A tyrosine on a helix of actin-related protein 2/3 complex subunit 3, from leotiomyceta, offers a binder an aromatic ring, a hydroxyl group and an accessible piece of backbone. Around it lie a phenylalanine-rich loop and further helices, which complete the site addressed here by a 70-residue minibinder.

The target sequence: MSTSSIAKLSSLNQTINHSLPLLGNFPILPLRTRTRGPAYTLPTLPAGSSDADIDPDSESYDCIDEILSLYRANTFFRNFEIKGPADRMLIYGILFISECLGRVKPGMPAREAEKVLINASLDHFAIPGDASFPLNQAFEPPRDRQEAETLRQYISQVRQELAIRLHSRLYPGGVGPC

The starting binder: GLQELIDMHEEVDANAKNLKIQVKISRAAAKKSGSQGDKDQFELNTVFHKMYAKFAKRLKAIVEERQRKQ

The two are predicted to dock like this:
């Protein structure tokens, strides 16, 4: 199963890299999101559907779903190399998941955790080129202020989707009416 | 429910262990070659190992707390 997940990321890397828009060397990939921003918007899931159960062949399957699948895949780290822009998205996603998990305390209720994770997604964050950005050596900064602003907007979309979908995986069943 | 979180913890813990090995391998490669590419790989592996070790610890605590409440 984990080997299969790595193969899927490699396939997405090959498909997405053709004619892929980049800011610096960060890819601007389509997202299933309601958050405004530069991403091309993929269709939402039907009401009552779970993000955790999305079919990888769905037209709405995006890189956020893939990051959250591969985050757990054992084979990802045996031979990880940056082979294309999609790998930089994966690196960023893992960095942000780490920040999120650091904010969820044992025993924290689903509703409180949702607020904590959404707040984390909206906090100030570094982008490639900022002194505080981890792993700057793997990234290229945006060329100018306009590209940097577009990249910040895109990364904000990514962070918000990761936060929401990570929460769903940590709290199966969600916040509920109670 | 809880079994999904147990599975998640086990998978993340396995990743942390594999990353510990990759840190050692990439450290040796960087020391031997001195190349910037090998140094960058070592740094990447080190950051990922630290993150996954923290992930595994945090997920274990979450799983244990939810087991206590069941």
């Amino acid at each position: 199963m984990s080997t299969s997940s790595i193969a899927k990321l490699s396939s997405l890397n090959q498909t997405i890299n053709h004619s892929l828009p980049l800011l610096g060397n960060f890819p601007i990939l389509p997202l299933r999101t309601r958050t405004r921003g530069p991403a091309y918007t993929l269709p939402t899931l039907p009401a009552g559907s779970s993000d955790a159960d999305i079919d990888p062949d769905s037209e709405s399957y995006d890189c956020i779903d893939e990051i959250l699948s591969l985050y757990r895949a054992n084979t990802f780290f045996r031979n990880f190399e940056i082979k294309g822009p999609a790998d930089r998205m994966l690196i960023y996603g893992i960095l942000f998941i780490s920040e999120c998990l650091g904010r969820v305390k044992p025993g924290m209720p689903a509703r409180e955790a949702e607020k904590v994770l959404i707040n984390a997604s909206l906090d100030h964050f570094a982008i490639p080129g900022d002194a505080s950005f981890p792993l700057n050596q793997a990234f290229e900064p945006p060329r100018d202020r306009q590209e940097a602003e577009t990249l910040r907007q895109y990364i904000s979309q990514v962070r918000q989707e990761l936060a929401i979908r990570l929460h769903s995986r940590l709290y199966p069943g969600g916040v509920g009416p109670c | 429910g809880l079994q999904e979180l147990i599975d998640m913890h086990e998978e993340v813990d396995a990743n942390a262990k594999n990353l510990k090995i990759q840190v050692k391998i990439s450290r040796a490669a960087a020391k031997k070659s001195g190349s910037q590419g090998d140094k960058d790989q070592f740094e990447l592996n080190t950051v990922f190992h630290k993150m996954y070790a923290k992930f595994a610890k945090r997920l274990k605590a979450i799983v244990e707390e939810r087991q206590r409440k069941q």

Every structure and binding outcome here comes from computation, and none has been measured. The binder meets the target with its first and second helices. All changes are in the binder, and residues numbered 71 or higher belong to the target. Each design is compared with the parent sequence, meaning the best one up to that point.

With L44R and R66V together, does the binder become less sticky toward the target? Yes, it is predicted to be far less sticky. Both positions are on the second helix, where L44 rests against the target's F80, I91 and L135, while R66 hydrogen-bonds to the backbone of L170 and lies against Y171. The variant cannot be placed reliably on the target. A charge in a greasy patch and the loss of a long hydrogen-bond donor could each be costly, and this pairing does not separate them.

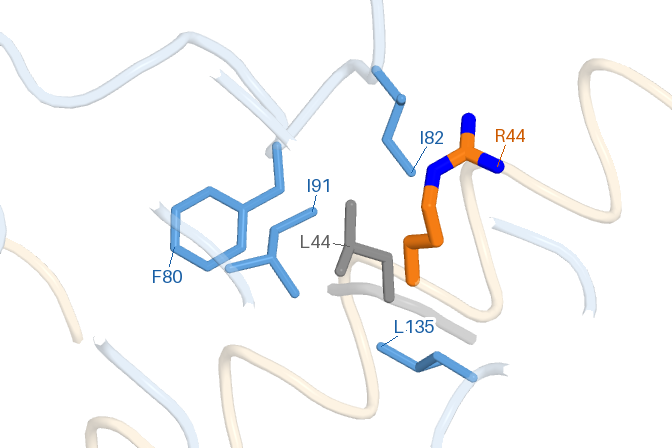
L44R beside the target's F80, I82, I91 and L135, with the old side chain in gray, the new one in orange and target residues in blue. Here and below, any dashes link polar atoms that lie close in one sampled model; the text follows the consensus of the predictions, so the two can differ.

Does combining R58A with L59V damage binding to the target? It does; predicted binding suffers. On the parent's second helix, R58 lies against the target's L101 and V104 and hydrogen-bonds to their backbones, while L59 only grazes L170. Alanine cannot make those side-chain bonds, but with no dependable model of the complex, the loss cannot be assigned to either change.

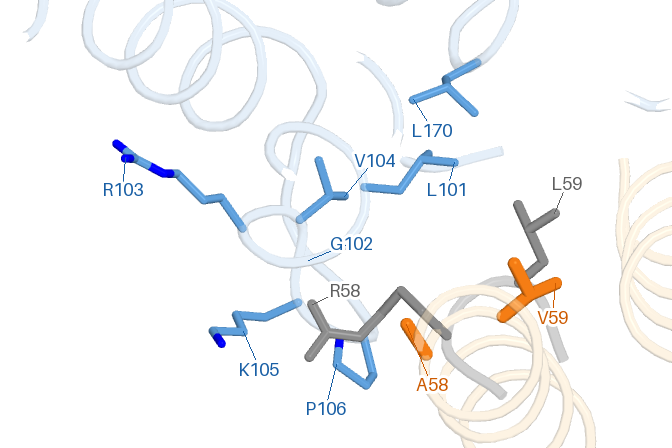
R58A and L59V with the target's L101 to P106 stretch and L170.

What is your best estimate: does A14V with N18H strengthen, weaken or preserve binding? It weakens binding, by the computed estimate. These first-helix positions face the target's loop residue N74, which A14 brushes and N18 engages in a hydrogen bond. Bulkier side chains might disturb that fit, although the variant's placement is too uncertain to show it. The starting binder remains the parent sequence.

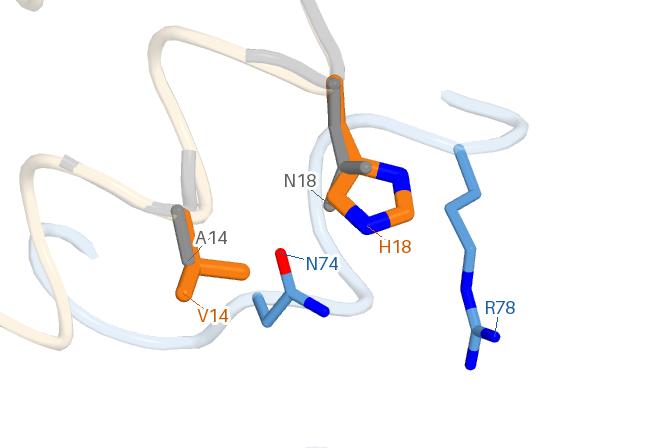
N18H and A14V near the target's N74 and R78, with the variant laid onto the parent's pose.

What is the binding outcome of E11D? A large predicted improvement. On the first helix, E11 lies against the target's R72 and forms a salt bridge with it, and aspartate does the same with a side chain one carbon shorter. Elsewhere, the binder's N15 loses hydrogen bonds to the backbone of R72 and N74, as does Q22 to that of R78. A less flexible acid may hold the salt bridge more cheaply, but the contacts do not explain so large a gain. E11D is carried forward.

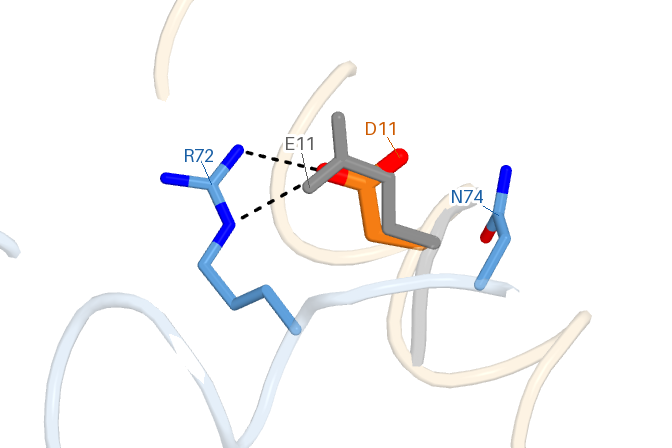
E11D beside the target's R72 and N74.

With E43K and R58K, does the binder become less sticky? No, it is predicted to become stickier. On the second helix, E43 touches the target's L135 and hydrogen-bonds to Q137, whereas K43 only skims Q137. K58 keeps the arginine's contact with V104 and its bond to that residue's backbone, but gives up the bonds to L101 and G102. The binder's I62 also settles against P106. Since both changed positions lose contacts, the source of the gain is unclear, and neither can take the credit alone. Both lysines join the parent sequence.

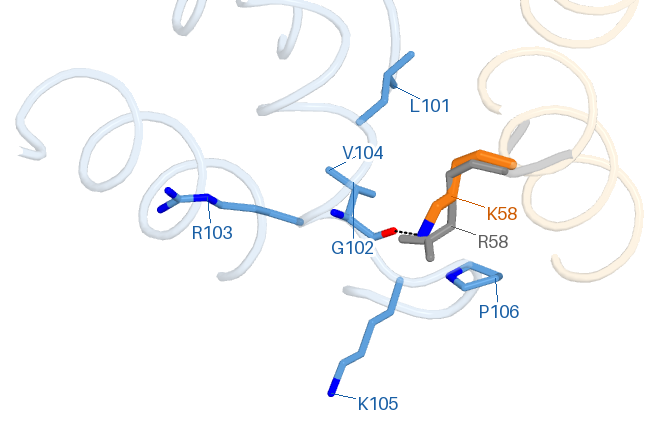
R58K alongside the target's L101 to P106 stretch.

Would you judge that L59Y damages binding? It doesn't; predicted binding is stable. The second-helix leucine grazes the target's L170, and the tyrosine grazes L101 instead. K58 gains a hydrogen bond to the backbone of L101, while the binder's L5 and M8 lose contact with L170 and R169, respectively. These shifts may offset one another, and the change is not kept.

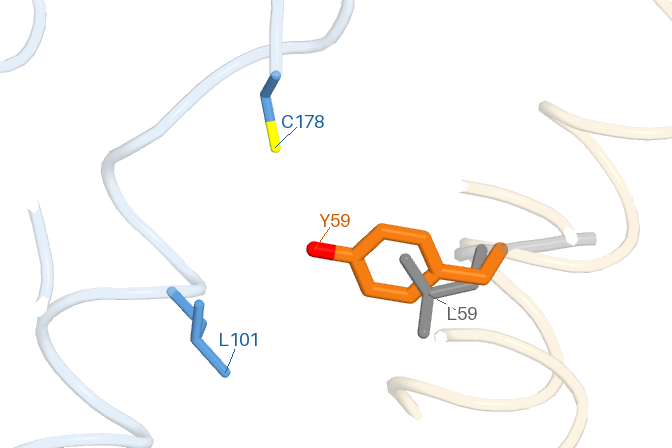
L59Y near the target's L101 and C178, with the old binder laid onto the new pose.

Would you estimate that Y52L strengthens, weakens or preserves binding? It weakens binding greatly, by this prediction. From the second helix, Y52 nestles among the target's Y71, F77 and I94 and hydrogen-bonds to the backbone of Y71. The leucine variant yields no trustworthy bound structure. Leucine is hydrophobic but has neither the ring nor the hydroxyl, which suggests that greasiness alone is insufficient here.

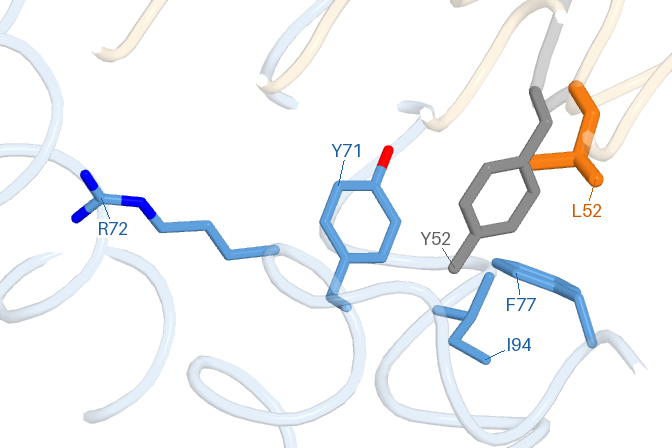
Y52L among the target's Y71, R72, F77 and I94.

What happens to binding with N15L and Y52W together? A large predicted reduction. In the parent sequence, N15 on the first helix touches the target's F77 and hydrogen-bonds to the backbone of Y71 and A73, so it grips the same segment as Y52. Leucine has no polar group for that job, and tryptophan is larger than tyrosine, with its donor in a different place. Either could be responsible, and no reliable pose is available to decide.

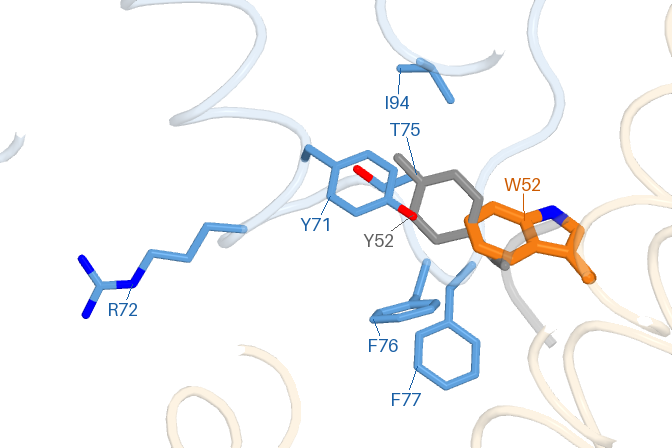
Y52W with the target's Y71, R72, T75, F76, F77 and I94.

Does the variant carrying Y52Q and L59F become less sticky toward the target? Yes, far less sticky in the prediction, and its position on the target is unresolved. Glutamine can donate a hydrogen bond but lacks the ring that Y52 sets against the target's Y71, F77 and I94. Because position 59 tolerates tyrosine, Y52Q is the likelier cause, though this design does not isolate it.

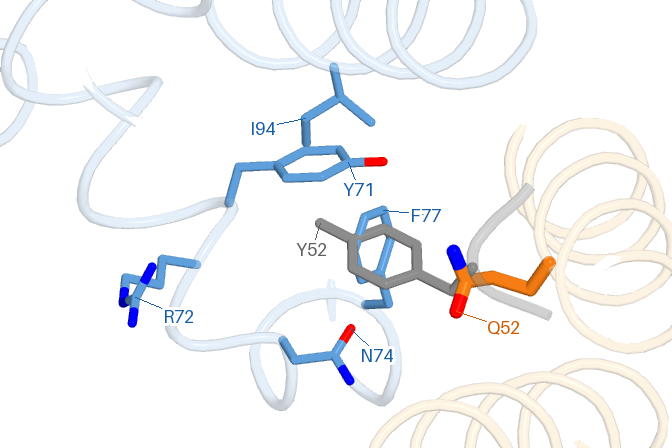
Y52Q with the target's Y71, R72, N74, F77 and I94.

Does Y52M damage binding to the target? It does; predicted binding suffers badly. Methionine still touches the target's F77, but the contacts with Y71 and I94 disappear along with the hydrogen bond. The binder's F55 also loses I94 and S98, and I62 loses P106, while Q22 picks up contact and a backbone hydrogen bond with R78. Taken with the other replacements, this suggests that position 52 needs both tyrosine's shape and its precisely placed hydroxyl.

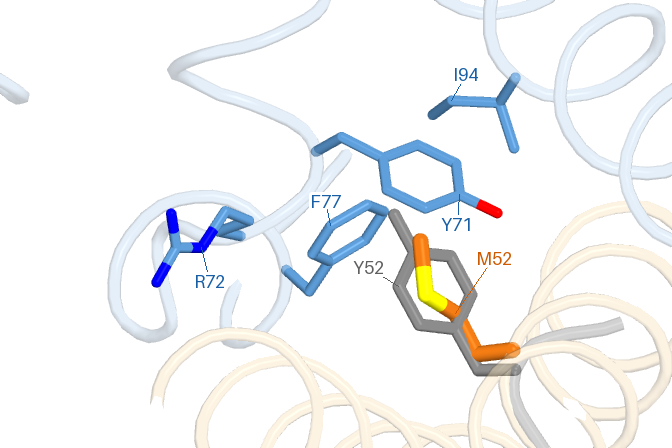
Y52M among the target's Y71, R72, F77 and I94.

By your best estimate, does Q41I strengthen, weaken or preserve binding? It weakens binding, as computed. Q41, early in the second helix, hydrogen-bonds to the backbone of the target's loop residue F80. Isoleucine makes only glancing contact there, and a new contact between the binder's Q22 and R78 does not make up the difference. An exposed loop backbone probably suits a polar partner better, so Q41 stays.

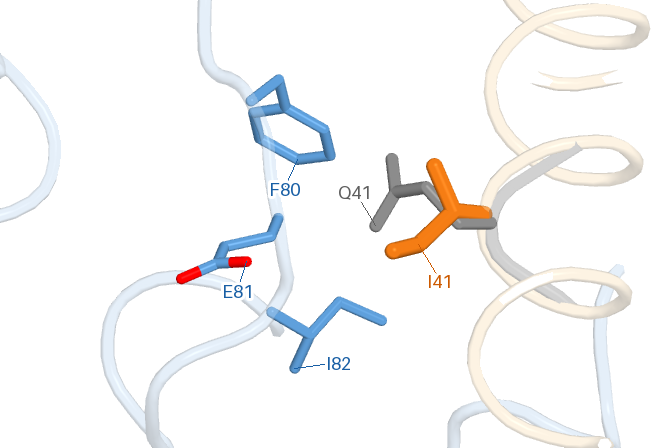
Q41I beside the target's F80, E81 and I82.

What is the binding outcome of R66I? A steep predicted reduction. Near the end of the second helix, R66 hydrogen-bonds to the backbone of the target's L170 and leans on Y171. Isoleucine loses both interactions and touches P177 instead. The binder's Q22 gains contact and a backbone hydrogen bond with R78, but the arginine appears to supply an anchor that these cannot replace.

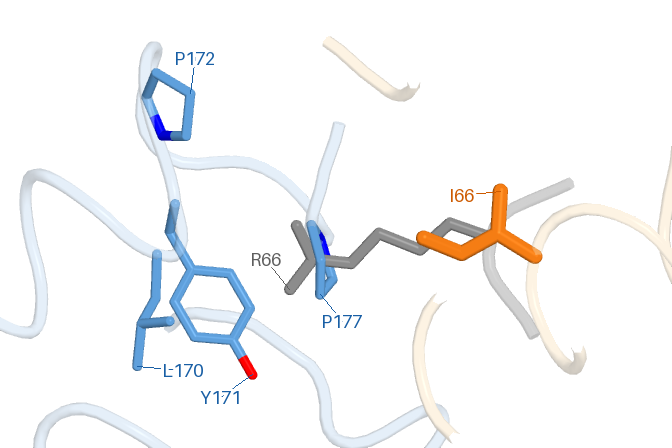
R66I with the target's L170, Y171, P172 and P177.

With L59E, does the binder become less sticky? Yes, it is expected to be much less sticky, and no credible bound arrangement emerges. L59 has only a faint contact with the target's L170, so lost packing hardly explains the result. As tyrosine is tolerated at this second-helix position, the likelier trouble is a negative charge in largely nonpolar surroundings. The parent sequence keeps its leucine.

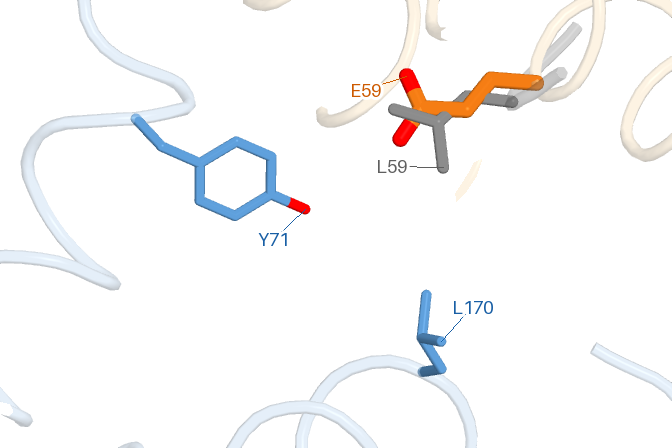
L59E near the target's Y71 and L170.

In your assessment, does M51A damage binding? It doesn't; predicted binding improves. M51, midway along the second helix, presses against the target's I94, L95 and S98, whereas alanine just brushes L95 and S98. On the first helix, N15 and N18 gain contact with the target's F76, and Q22 with R78. Removing bulk may let the binder sit more comfortably against that loop. M51A is carried forward.

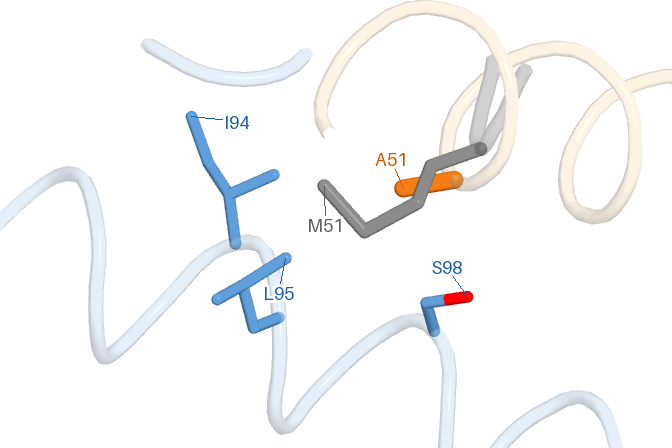
M51A facing the target's I94, L95 and S98.

Do you expect R66K to strengthen, weaken or preserve binding? It weakens binding sharply, by the modelled estimate. Lysine keeps the positive charge, yet loses the hydrogen bond to the target's L170 backbone and scarcely reaches Y171. First-helix contacts also rearrange, with N15 moving from F76 to F77 and N18 losing both rings. Charge alone therefore seems inadequate, and arginine's reach and flat, hydrogen-bonding guanidinium group probably matter.

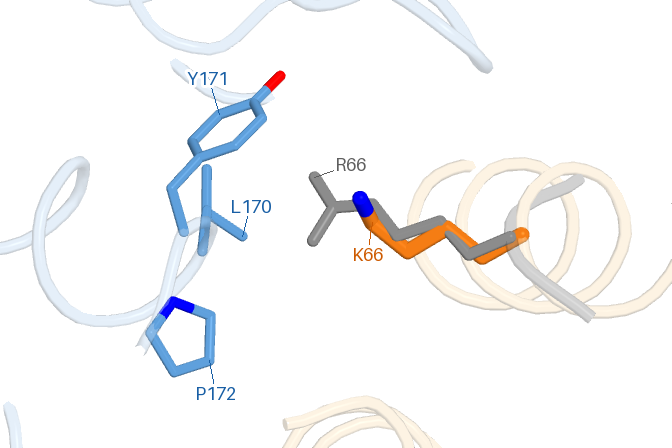
R66K beside the target's L170, Y171 and P172.

How does binding fare with L44V? It is predicted to fall. In the parent sequence, L44 on the second helix fits against the target's F80, I82 and I91. Valine retains I82 and I91 and adds L135, but loses F80, while first-helix contacts shift from F76 toward F77. The shorter, branched side chain may fill this hydrophobic patch less well, and it is also less suited to a helix. L44 stays.

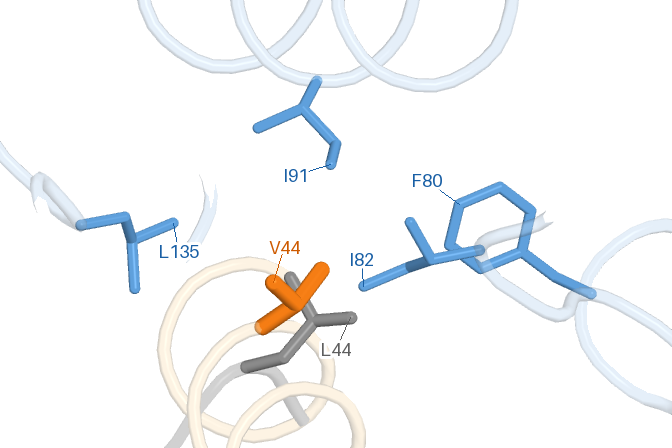
L44V among the target's F80, I82, I91 and L135.

With F55D, does the binder become less sticky toward the target? No, it becomes stickier in the prediction. On the second helix, F55 lies against the target's Y71, I94, I97, S98 and L101. Aspartate still touches S98 and L101, and it forms hydrogen bonds with Y71 and S98. The backbone of the binder's A51 now also bonds to S98, and L59 closes onto L101. Although the patch looks greasy, its tyrosine and serine hydroxyls are good partners for a carboxylate, which plausibly outweighs the lost packing. F55D enters the parent sequence.

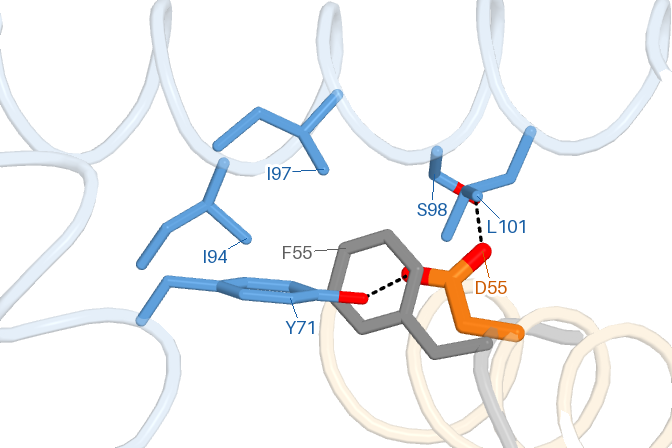
F55D with the target's Y71, I94, I97, S98 and L101.

Does F48L damage binding to the target? It doesn't; computed binding holds about steady. F48, on the second helix, contacts the target's F76, F80, I91 and I94, while leucine keeps only F76. The binder's N45 also loses its hydrogen bond to N79. The contacts do not explain why these losses cost so little, and with no clear gain, F48 is retained.

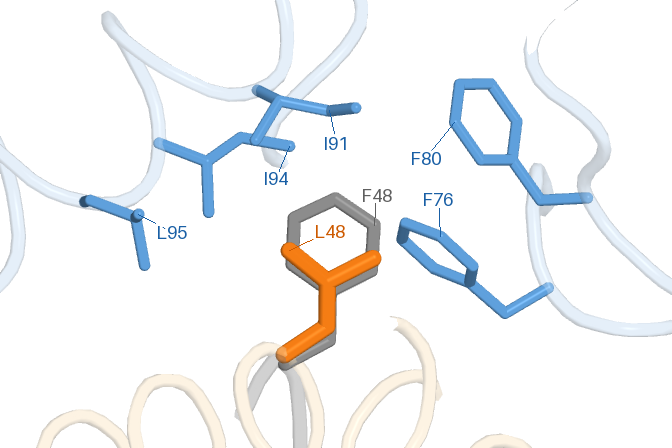
F48L among the target's F76, F80, I91, I94 and L95.

The best design overall carries E11D, E43K, M51A, F55D and R58K. Its interface is modelled with confidence, and it is predicted to bind far better than the starting binder.

Its sequence: GLQELIDMHEDVDANAKNLKIQVKISRAAAKKSGSQGDKDQFKLNTVFHKAYAKDAKKLKAIVEERQRKQ

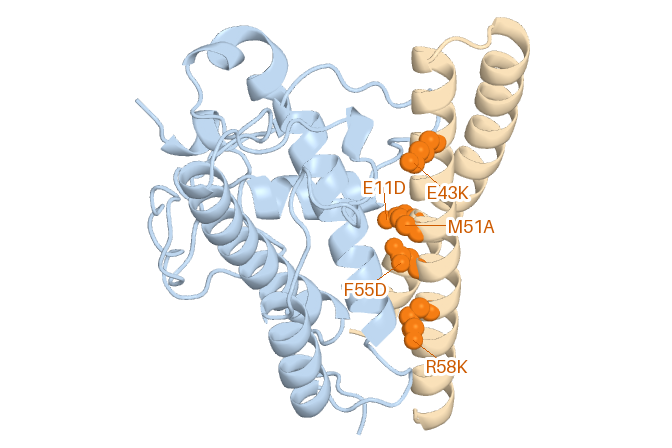
The whole final complex, with the target in pale blue, the binder in pale orange and the side chains that differ from the start as orange spheres.

Against this target, the predictions favor a binder that pairs hydrophobic packing with well-placed hydrogen bonds to the target's backbone. The clearest requirements are tyrosine at binder position 52, bonding to Y71 and packing beside I94, and arginine at 66, reaching L170 and Y171. Glutamine at 41 suits the backbone of F80, and leucine at 44 suits the patch formed by F80, I82 and I91. The asparagines at 15 and 18 also supply hydrogen bonds, though neither is tested alone.

Smaller side chains are favored at several positions: aspartate at 11 opposite R72, alanine at 51 opposite L95 and S98, and, with that alanine in place, aspartate at 55 for Y71 and S98. Lysines at 43 and 58 are favored as a pair, while position 48 tolerates leucine and position 59 tolerates tyrosine. The predictions argue against trading Y52 for a plain hydrophobic side chain, replacing R66 even with lysine, making position 41 nonpolar, shortening L44, or placing an acid at 59.